Q: What chemical problem does this site pose for a binder?

A: The target, the Clp R domain of the chaperone ClpB from Propionibacterium freudenreichii subsp. shermanii, presents a mostly helical surface where nonpolar patches lie among charged and polar groups. A helical minibinder of 90 residues has to accommodate both. All structures and outcomes here are model predictions, untested by experiment.

Q: The target sequence is: TEKLTTMSRDAVTAAVRLALTKGNPTAEPVHLLHAMLMVPESSVAPLLKAVGADAARVDGAASAAIDKLPSSSGSSVAQPQLSGALARVLADAETRADKLGDQFVSTEHLLIALAEVDSDAKNILASNGVTTAALEKAFNDSRGD

The starting binder is: SEEEREIRAMLELVAKIAEAVDADDPEEWLRWLREFYERADRYSRRNRGRGSDLRFTLSHGAIMLIIALDDPERMRAAADEADRKLRELL

In silico complex, binder last:
């Protein structure tokens, strides 16, 4: 409900506004993945590196997937709807934070959820060797547990 | 140089965004923001694997403008910051 860090809230907002910018009628998990990777200070880039993935390659695949989404042009484009898949990503991330005893959903929780919940974002991550299990291990290692 | 030509092209797009914000024309600033994002994204894809100041500046500039999309004061501030950062690379 109000459990997102500032960075996570900004990432979700950015995903929706990116869909609006592209004229996409829905905000998809690939929008969230791309938006998180566009921020140079993003904590998810080190996590991707820790599992052996190239963040620029993942981001390029995400932007290419966005290019293939339905889009419209014109000044009357409606505010994008949140897709069911993106809603499930957010719910999964919240569950992960709760199970770890974390007070807030961070961008790391969002990335792990993107790797878990079925969508083009999951397929992109998997194609780059980024699995839920690998991310969970890297995230736990980074926290010193 | 090619990099300098790209910076100047991107500065032109930022100027169009700022002009549209000053004119209180959100349809127009959305149009120019889309152009800025599309060009920044093409540059990023062409230069994948290169950690360049320009690539990072364009990516950050694009996302900050996208976040500010519905607020003209924030749009103007983000455009001014993008302009300043791009000029620092010339």
């Amino acid at each position: 409900t109000e459990k997102l860090t500032t960075m996570s809230r900004d990432a979700v907002t950015a995903a929706v506004r990116l869909a609006l910018t592209k004229g996409n009628p829905t905000a998809e998990p690939v929008h969230l993945l791309h938006a998180m990777l566009m921020v140079p200070e993003s904590s998810v880039a080190p996590l991707l590196k820790a599992v052996g993935a190239d963040a620029a390659r993942v981001d390029g695949a995400a932007s290419a997937a966005i290019d293939k989404l339905p889009s419209s042009s014109g000044s009357s484009v409606a505010q994008p709807q949140l897709s069911g898949a993106l809603a499930r990503v957010l719910a999964d991330a919240e569950t992960r934070a709760d199970k770890l005893g974390d007070q807030f959903v961070s961008t790391e929780h969002l990335l792990i959820a993107l790797a878990e919940v079925d969508s083009d974002a999951k397929n992109i991550l998997a194609s780059n060797g980024v699995t839920t299990a690998a991310l969970e291990k890297a995230f736990n290692d980074s926290r010193g547990d | 140089s090619e990099e300098e030509r790209e910076i100047r092209a991107m500065l032109e797009l930022v100027a169009k965004i700022a002009e549209a914000v000053d004119a209180d024309d959100p349809e127009e600033w959305l149009r120019w923001l889309r152009e800025f994002y599309e060009r920044a994204d093409r540059y990023s894809r062409r230069n994948r694997g290169r950690g360049s100041d320009l690539r990072f500046t364009l990516s950050h500039g694009a996302i900050m403008l996208i976040i500010a999309l519905d607020d003209p004061e924030r749009m103007r501030a983000a455009a001014d910051e993008a302009d300043r950062k791009l000029r620092e690379l010339l």

Does Leu69Phe make the binder attach better?

A: No, it is predicted to attach less well. Both side chains, at the end of the binder's third helix, rest against target Leu20, so the ring adds bulk without finding a new partner. The starting design remains the running best.

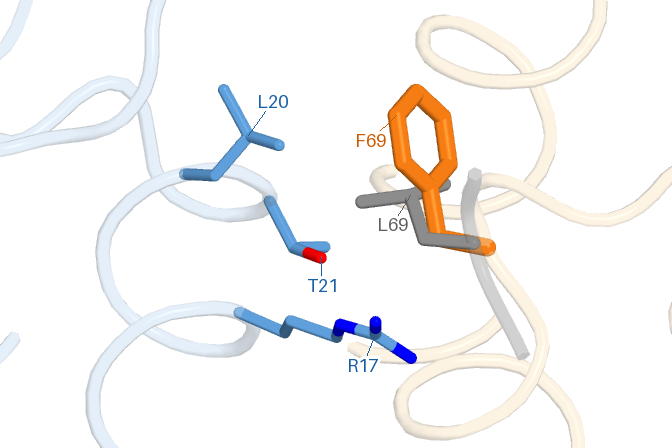
Leu69Phe beside target Arg17, Leu20 and Thr21, with the old side chain gray, the new one orange and target residues blue. In every panel, a dashed line is a polar contact in that particular model; only those that persist from model to model count as bonds in the text.

Q: Does Glu12Ala/Arg84Ala weaken or strengthen the association?

A: Neither, in the model. These positions, in the first and fourth helices, make no lasting target contact before or after. Binder Leu30 picks up target Thr21, but the pair is not kept.

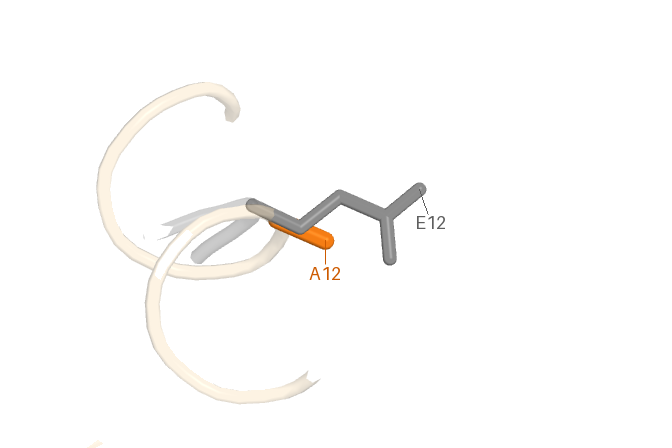
Glu12Ala, with no target residue close enough to draw.

Q: Say we introduce Ile67Asn/Leu69Val. Gain, loss or no real change?

A: A predicted gain, making this the running best. In the third helix, Asn67 keeps the hydrogen bond from its backbone to target Arg17, though it loses isoleucine's packing on target Ala14 in this model. Val69 reaches Arg17 as well as target Leu20, while binder His60 leaves target Pro40. Compact valine may fit this edge better, but the credit belongs to the pair.

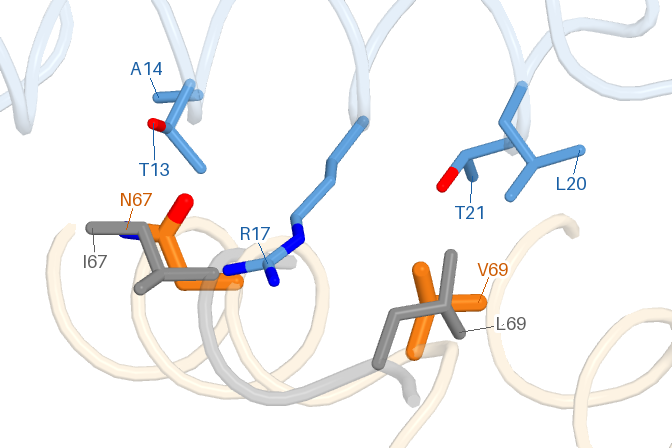
Ile67Asn/Leu69Val beside target Ala14, Arg17 and Leu20.

Q: Does adding Glu27Ser/Asp70Glu improve attachment?

A: No, predicted attachment is far poorer, with no reliable placement on the target. Glu27, in the second helix, lies against target Ser75, and the loop residue Asp70 forms a salt bridge with target Arg17. Shortening the former or lengthening the latter could be responsible.

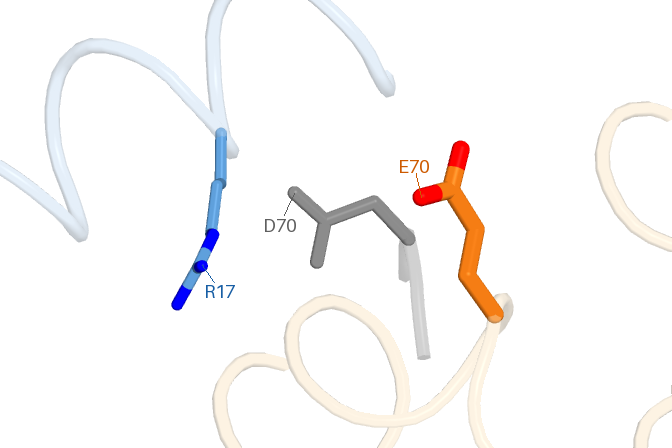
Asp70Glu beside target Arg17, with the variant laid onto the earlier design's pose.

Q: Does Arg34Asn weaken or strengthen the association?

A: It weakens it greatly in the prediction, leaving the binding arrangement uncertain. From the second helix, Arg34 lies along target Thr21 and Lys22 and hydrogen-bonds to the backbone of target Thr21 and Ser72. Asparagine is probably too short to do the same.

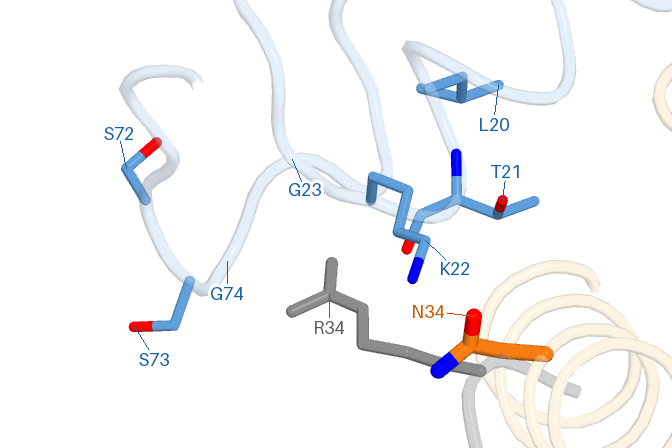
Arg34Asn beside target Thr21, Lys22 and Ser72.

Q: And Arg48Gln: gain, loss or no real change?

A: A computed gain, and it joins the running best. Arg48, in the loop after the second helix, presses against target Ala56 and Arg57, whereas glutamine only brushes them and target Gly60. Removing a positive charge near Arg57 plausibly outweighs the lost packing.

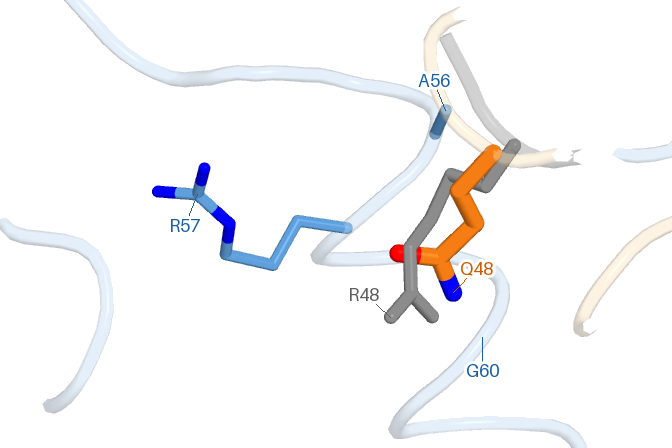
Arg48Gln beside target Ala56, Arg57 and Gly60.

Q: Does the binder attach better with Leu30Tyr/Gln48Phe?

A: No, less well in the model. Leu30, in the second helix, grazes target Leu20, Thr21 and Val77. Tyrosine packs against all of them and hydrogen-bonds to the backbone of target Leu20, Thr21 and Gly23, while Phe48 settles on target Arg57. These added contacts do not explain the loss, and Leu30 and Gln48 stay.

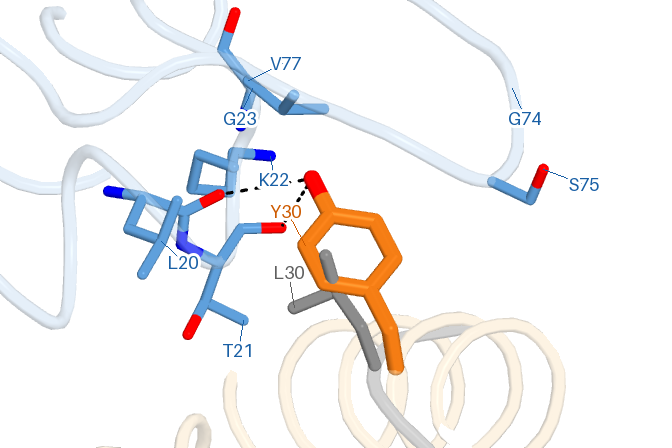
Leu30Tyr beside target Leu20, Thr21, Gly23 and Val77.

Q: Which way does Ser59Leu move the association?

A: It is predicted to weaken it. This third-helix serine skims target Met38, while leucine leans on target Pro40. Binder Tyr37 loses its packing on target His34, and binder Arg45 on target Gly60, suggesting that the extra bulk displaces the second helix.

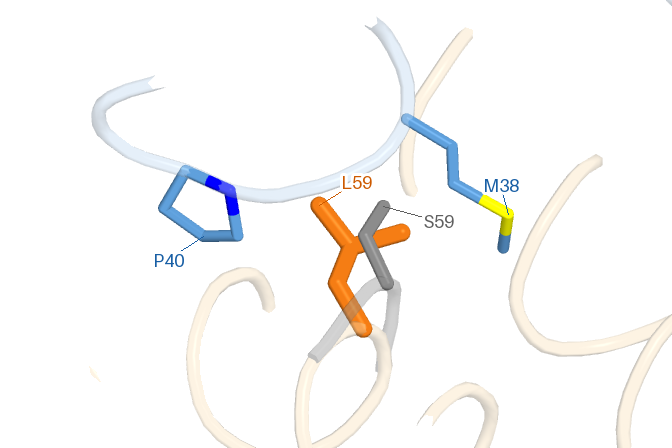
Ser59Leu beside target Met38 and Pro40.

Q: Say we make Ala62Met/Asn67Gly. Gain, loss or neither?

A: A large predicted loss. Met62, in the third helix, gives up alanine's light touch on target Met38. Gly67 keeps the backbone bond to target Arg17 but loses target Ala14, which Asn67 does reach in the running best. Binder Tyr37 also leaves Met38, and binder Arg45 loses its hydrogen bond to target Ser63. Either change could be unsettling the helices.

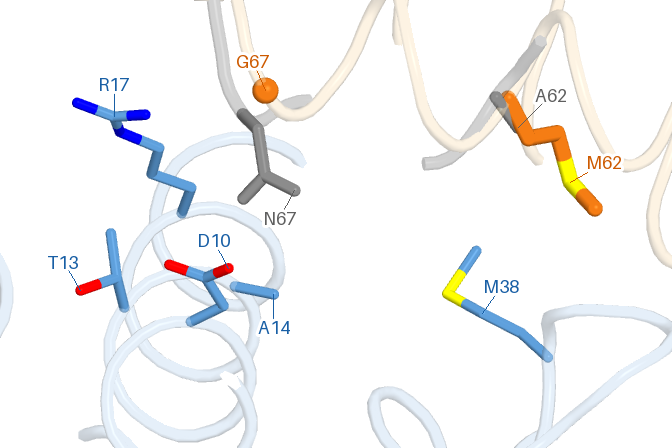
Ala62Met/Asn67Gly beside target Ala14, Arg17 and Met38.

Q: Does Leu33Ile/Ser59Pro improve attachment?

A: No, it is expected to attach far less well, and no dependable pose emerges. Leu33, in the second helix, normally rests on target Thr21, and Ser59 sits by target Met38. Proline may disrupt the third helix, though isoleucine's branched shape could also contribute.

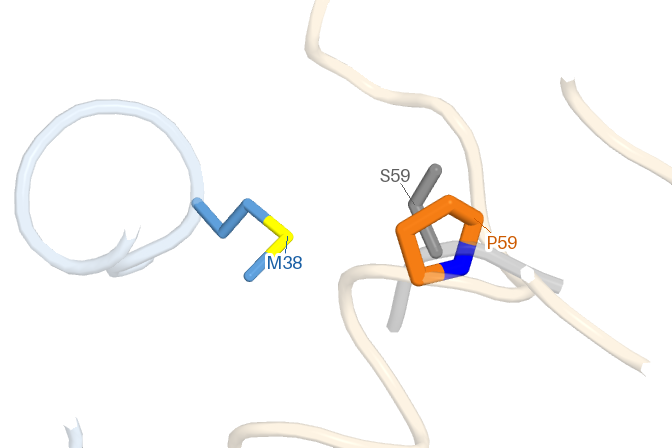
Ser59Pro beside target Met38.

Q: Does Leu33Asn weaken or strengthen the association?

A: Neither, by prediction. Asparagine only grazes target Thr21, and binder Asn67 slips off target Ala14, so leucine's packing here seems dispensable. The running best still keeps Leu33.

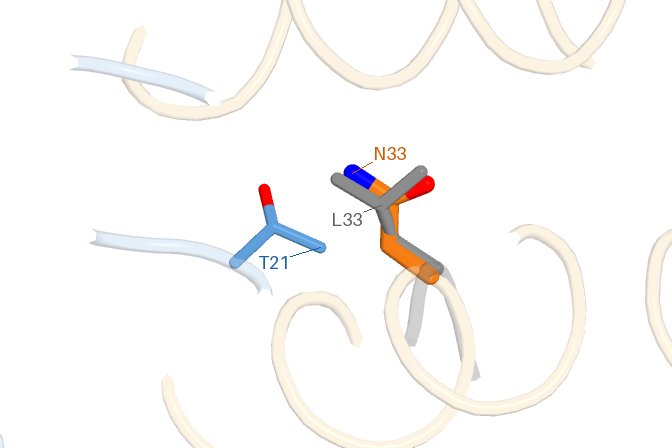
Leu33Asn beside target Thr21.

Q: With Leu33Met/His60Gln, is there a gain, a loss or no real change?

A: A large modelled loss. Methionine loosens the contact with target Thr21, and binder Asn67 leaves target Ala14. In the third helix, Gln60 brushes target Pro40, where histidine has no stable partner. Leu33Asn gives similar contact losses harmlessly, so they don't account for this result.

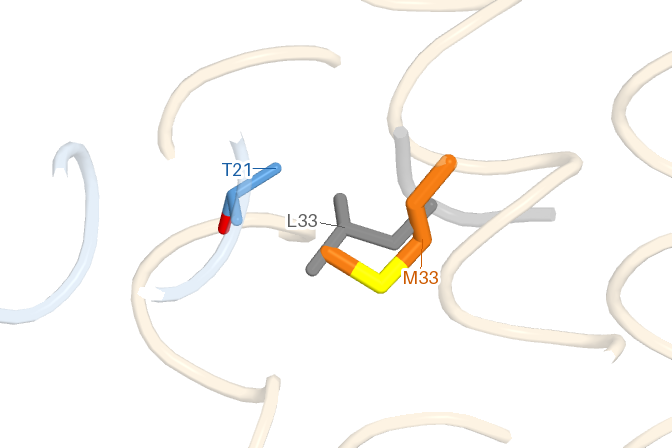
Leu33Met beside target Thr21.

Q: Does Leu33Tyr help the binder attach?

A: No, predicted attachment is much poorer. Tyrosine still meets target Thr21, but binder Ile66 gains target Ala14 and binder Glu27 loses target Ser75. Since the smaller asparagine is tolerated, the ring may be too bulky and shift the binder.

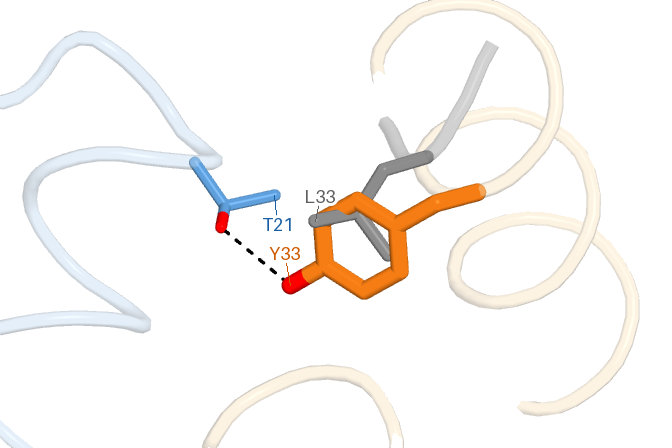
Leu33Tyr beside target Thr21.

Q: Does Arg45Val/Ile63Asp weaken or strengthen the association?

A: It weakens it sharply in the model, with no trustworthy pose. Arg45, in the second helix, covers target Gly60, hydrogen-bonds to target Ser63 and forms a salt bridge with target Asp67. Ile63, in the third, sits against target Met38 and Val39. Valine cannot make those polar bonds, and aspartate brings charge to a nonpolar patch, so either could be costly.

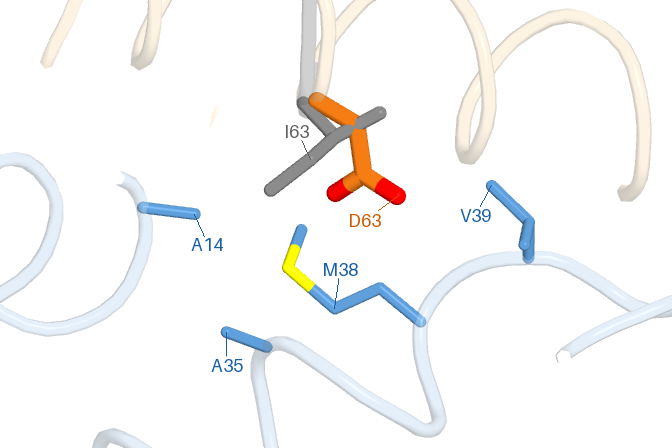
Ile63Asp beside target Met38 and Val39, with the variant laid onto the earlier design's pose.

Q: Say we put in Leu30Asn/Gln48Arg. Gain, loss or neither?

A: A large computed loss. Asn30 trades leucine's light contacts for a glancing one with target Ser76. Arg48 packs against target Ala56 but returns positive charge near target Arg57, and binder Arg45 loses its bond to target Ser63. Repulsion fits the earlier result at position 48, though Asn30 may share the blame.

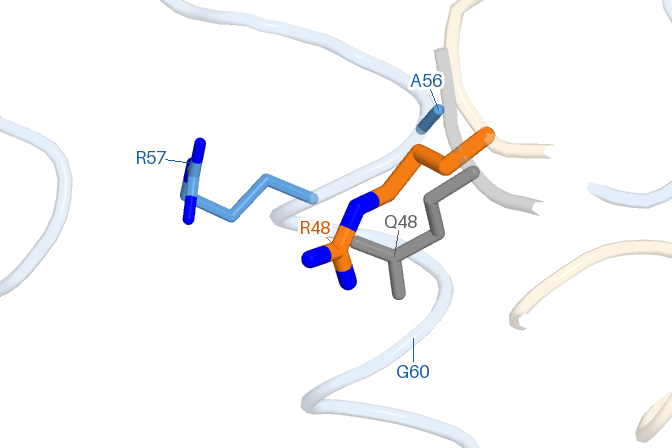
Gln48Arg beside target Ala56, Arg57 and Gly60.

Q: Is attachment better after Arg45Asp?

A: No, it is predicted to be far worse. Aspartate hardly reaches target Gly60, and the bonds to target Ser63 and Asp67 disappear. A short, negative side chain seems a poor match for this acidic spot.

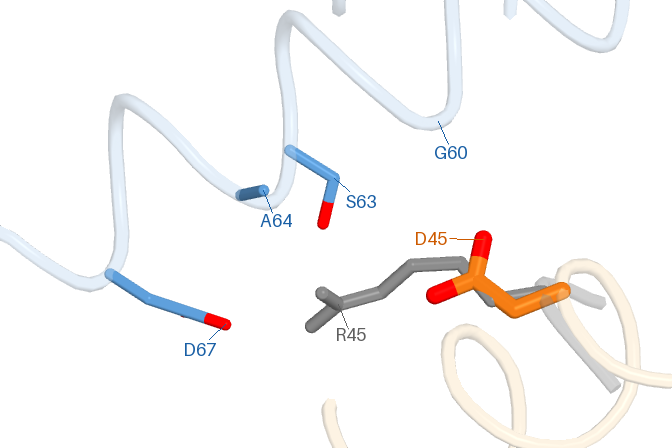
Arg45Asp beside target Gly60, Ser63 and Asp67.

Q: With Gln48 now in place, does Arg34Asn weaken or strengthen the association?

A: It again weakens predicted binding greatly, and the placement is unreliable. Here Arg34 lies along target Lys22 and hydrogen-bonds to the backbone of Lys22 and target Ser72. Its reach appears to matter in both backgrounds.

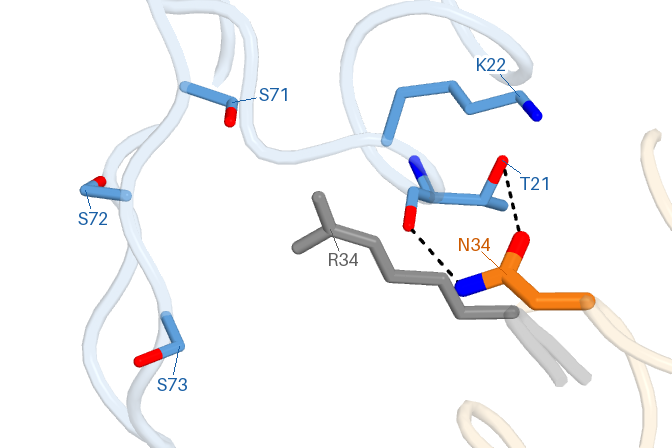
Arg34Asn beside target Thr21, Lys22 and Ser72.

Q: What about Arg45Leu: gain, loss or no real change?

A: A large predicted loss. Leucine preserves the packing on target Gly60 but bonds to neither target Ser63 nor Asp67, even as binder Asp41 escapes its like-charge pairing with Asp67. Together with Arg45Asp, this points to arginine's charged, hydrogen-bonding tip as the useful part.

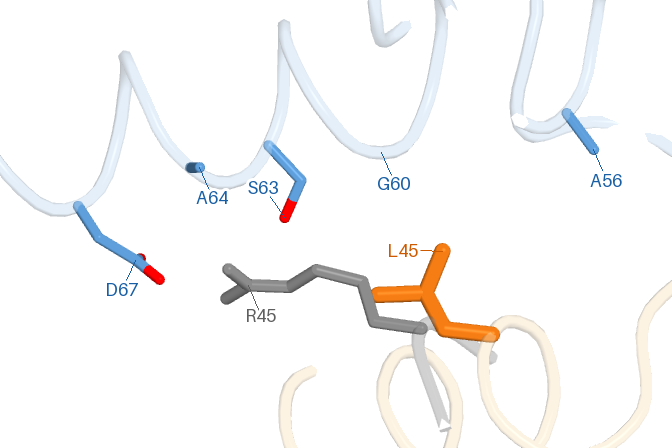
Arg45Leu beside target Gly60, Ser63 and Asp67.

Q: Does Leu30Phe/Ile66Leu make the binder attach better?

A: No, much less well in the model. Phe30 packs more fully on target Leu20 and Thr21, but in the third helix Leu66 retains only Arg17 of isoleucine's target partners, dropping Leu18 and Thr21. Binder Asn67 swaps its hydrogen bond from Arg17 to the backbone of target Ala14, and binder Arg45 loses target Ser63. Isoleucine's shape may matter, but the ring is also a suspect.

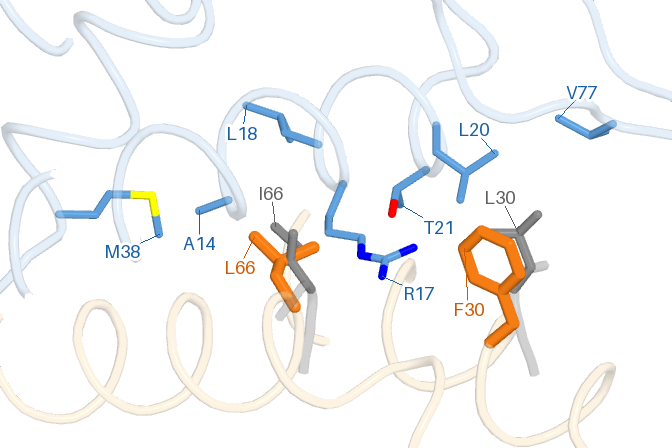
Leu30Phe/Ile66Leu beside target Arg17, Leu18, Leu20 and Thr21.

Q: Which design is best overall?

A: The one carrying Arg48Gln/Ile67Asn/Leu69Val, which is predicted to bind far better than the start, with a confidently modelled interface.

Its sequence is: SEEEREIRAMLELVAKIAEAVDADDPEEWLRWLREFYERADRYSRRNQGRGSDLRFTLSHGAIMLINAVDDPERMRAAADEADRKLRELL

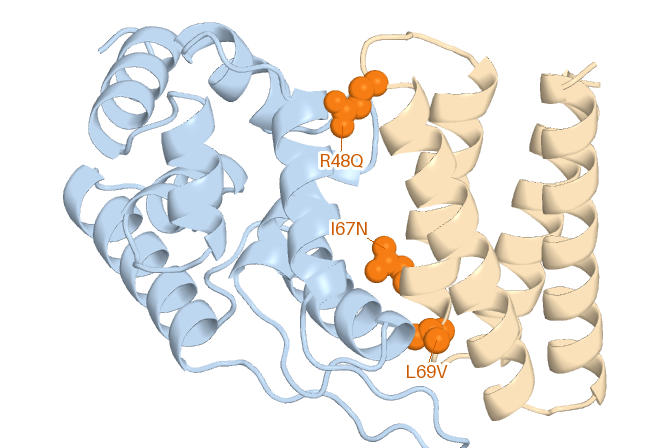
The whole final complex, with the target pale blue, the binder pale orange and side chains that differ from the start as orange spheres.

Q: What does this target want from a binder?

A: The predictions favor long, positive side chains at binder positions 34 and 45, one reaching the target backbone at Lys22 and Ser72, the other target Ser63 and Asp67. Binder Tyr37, Phe56, Ile63 and Ile66 supply packing across target Leu18, Met38, Val39 and Pro40, while binder Glu38 and Asp70 pair with target Lys22 and Arg17, though none of these is changed alone.

They also favor neutral glutamine at binder position 48, near target Arg57, and Asn67 with Val69 around target Arg17. They disfavor replacing Arg34 or Arg45 with shorter residues, and adding bulk at binder positions 33, 59 or 69. Rings at position 30 add contacts but appear only in paired changes that fare worse.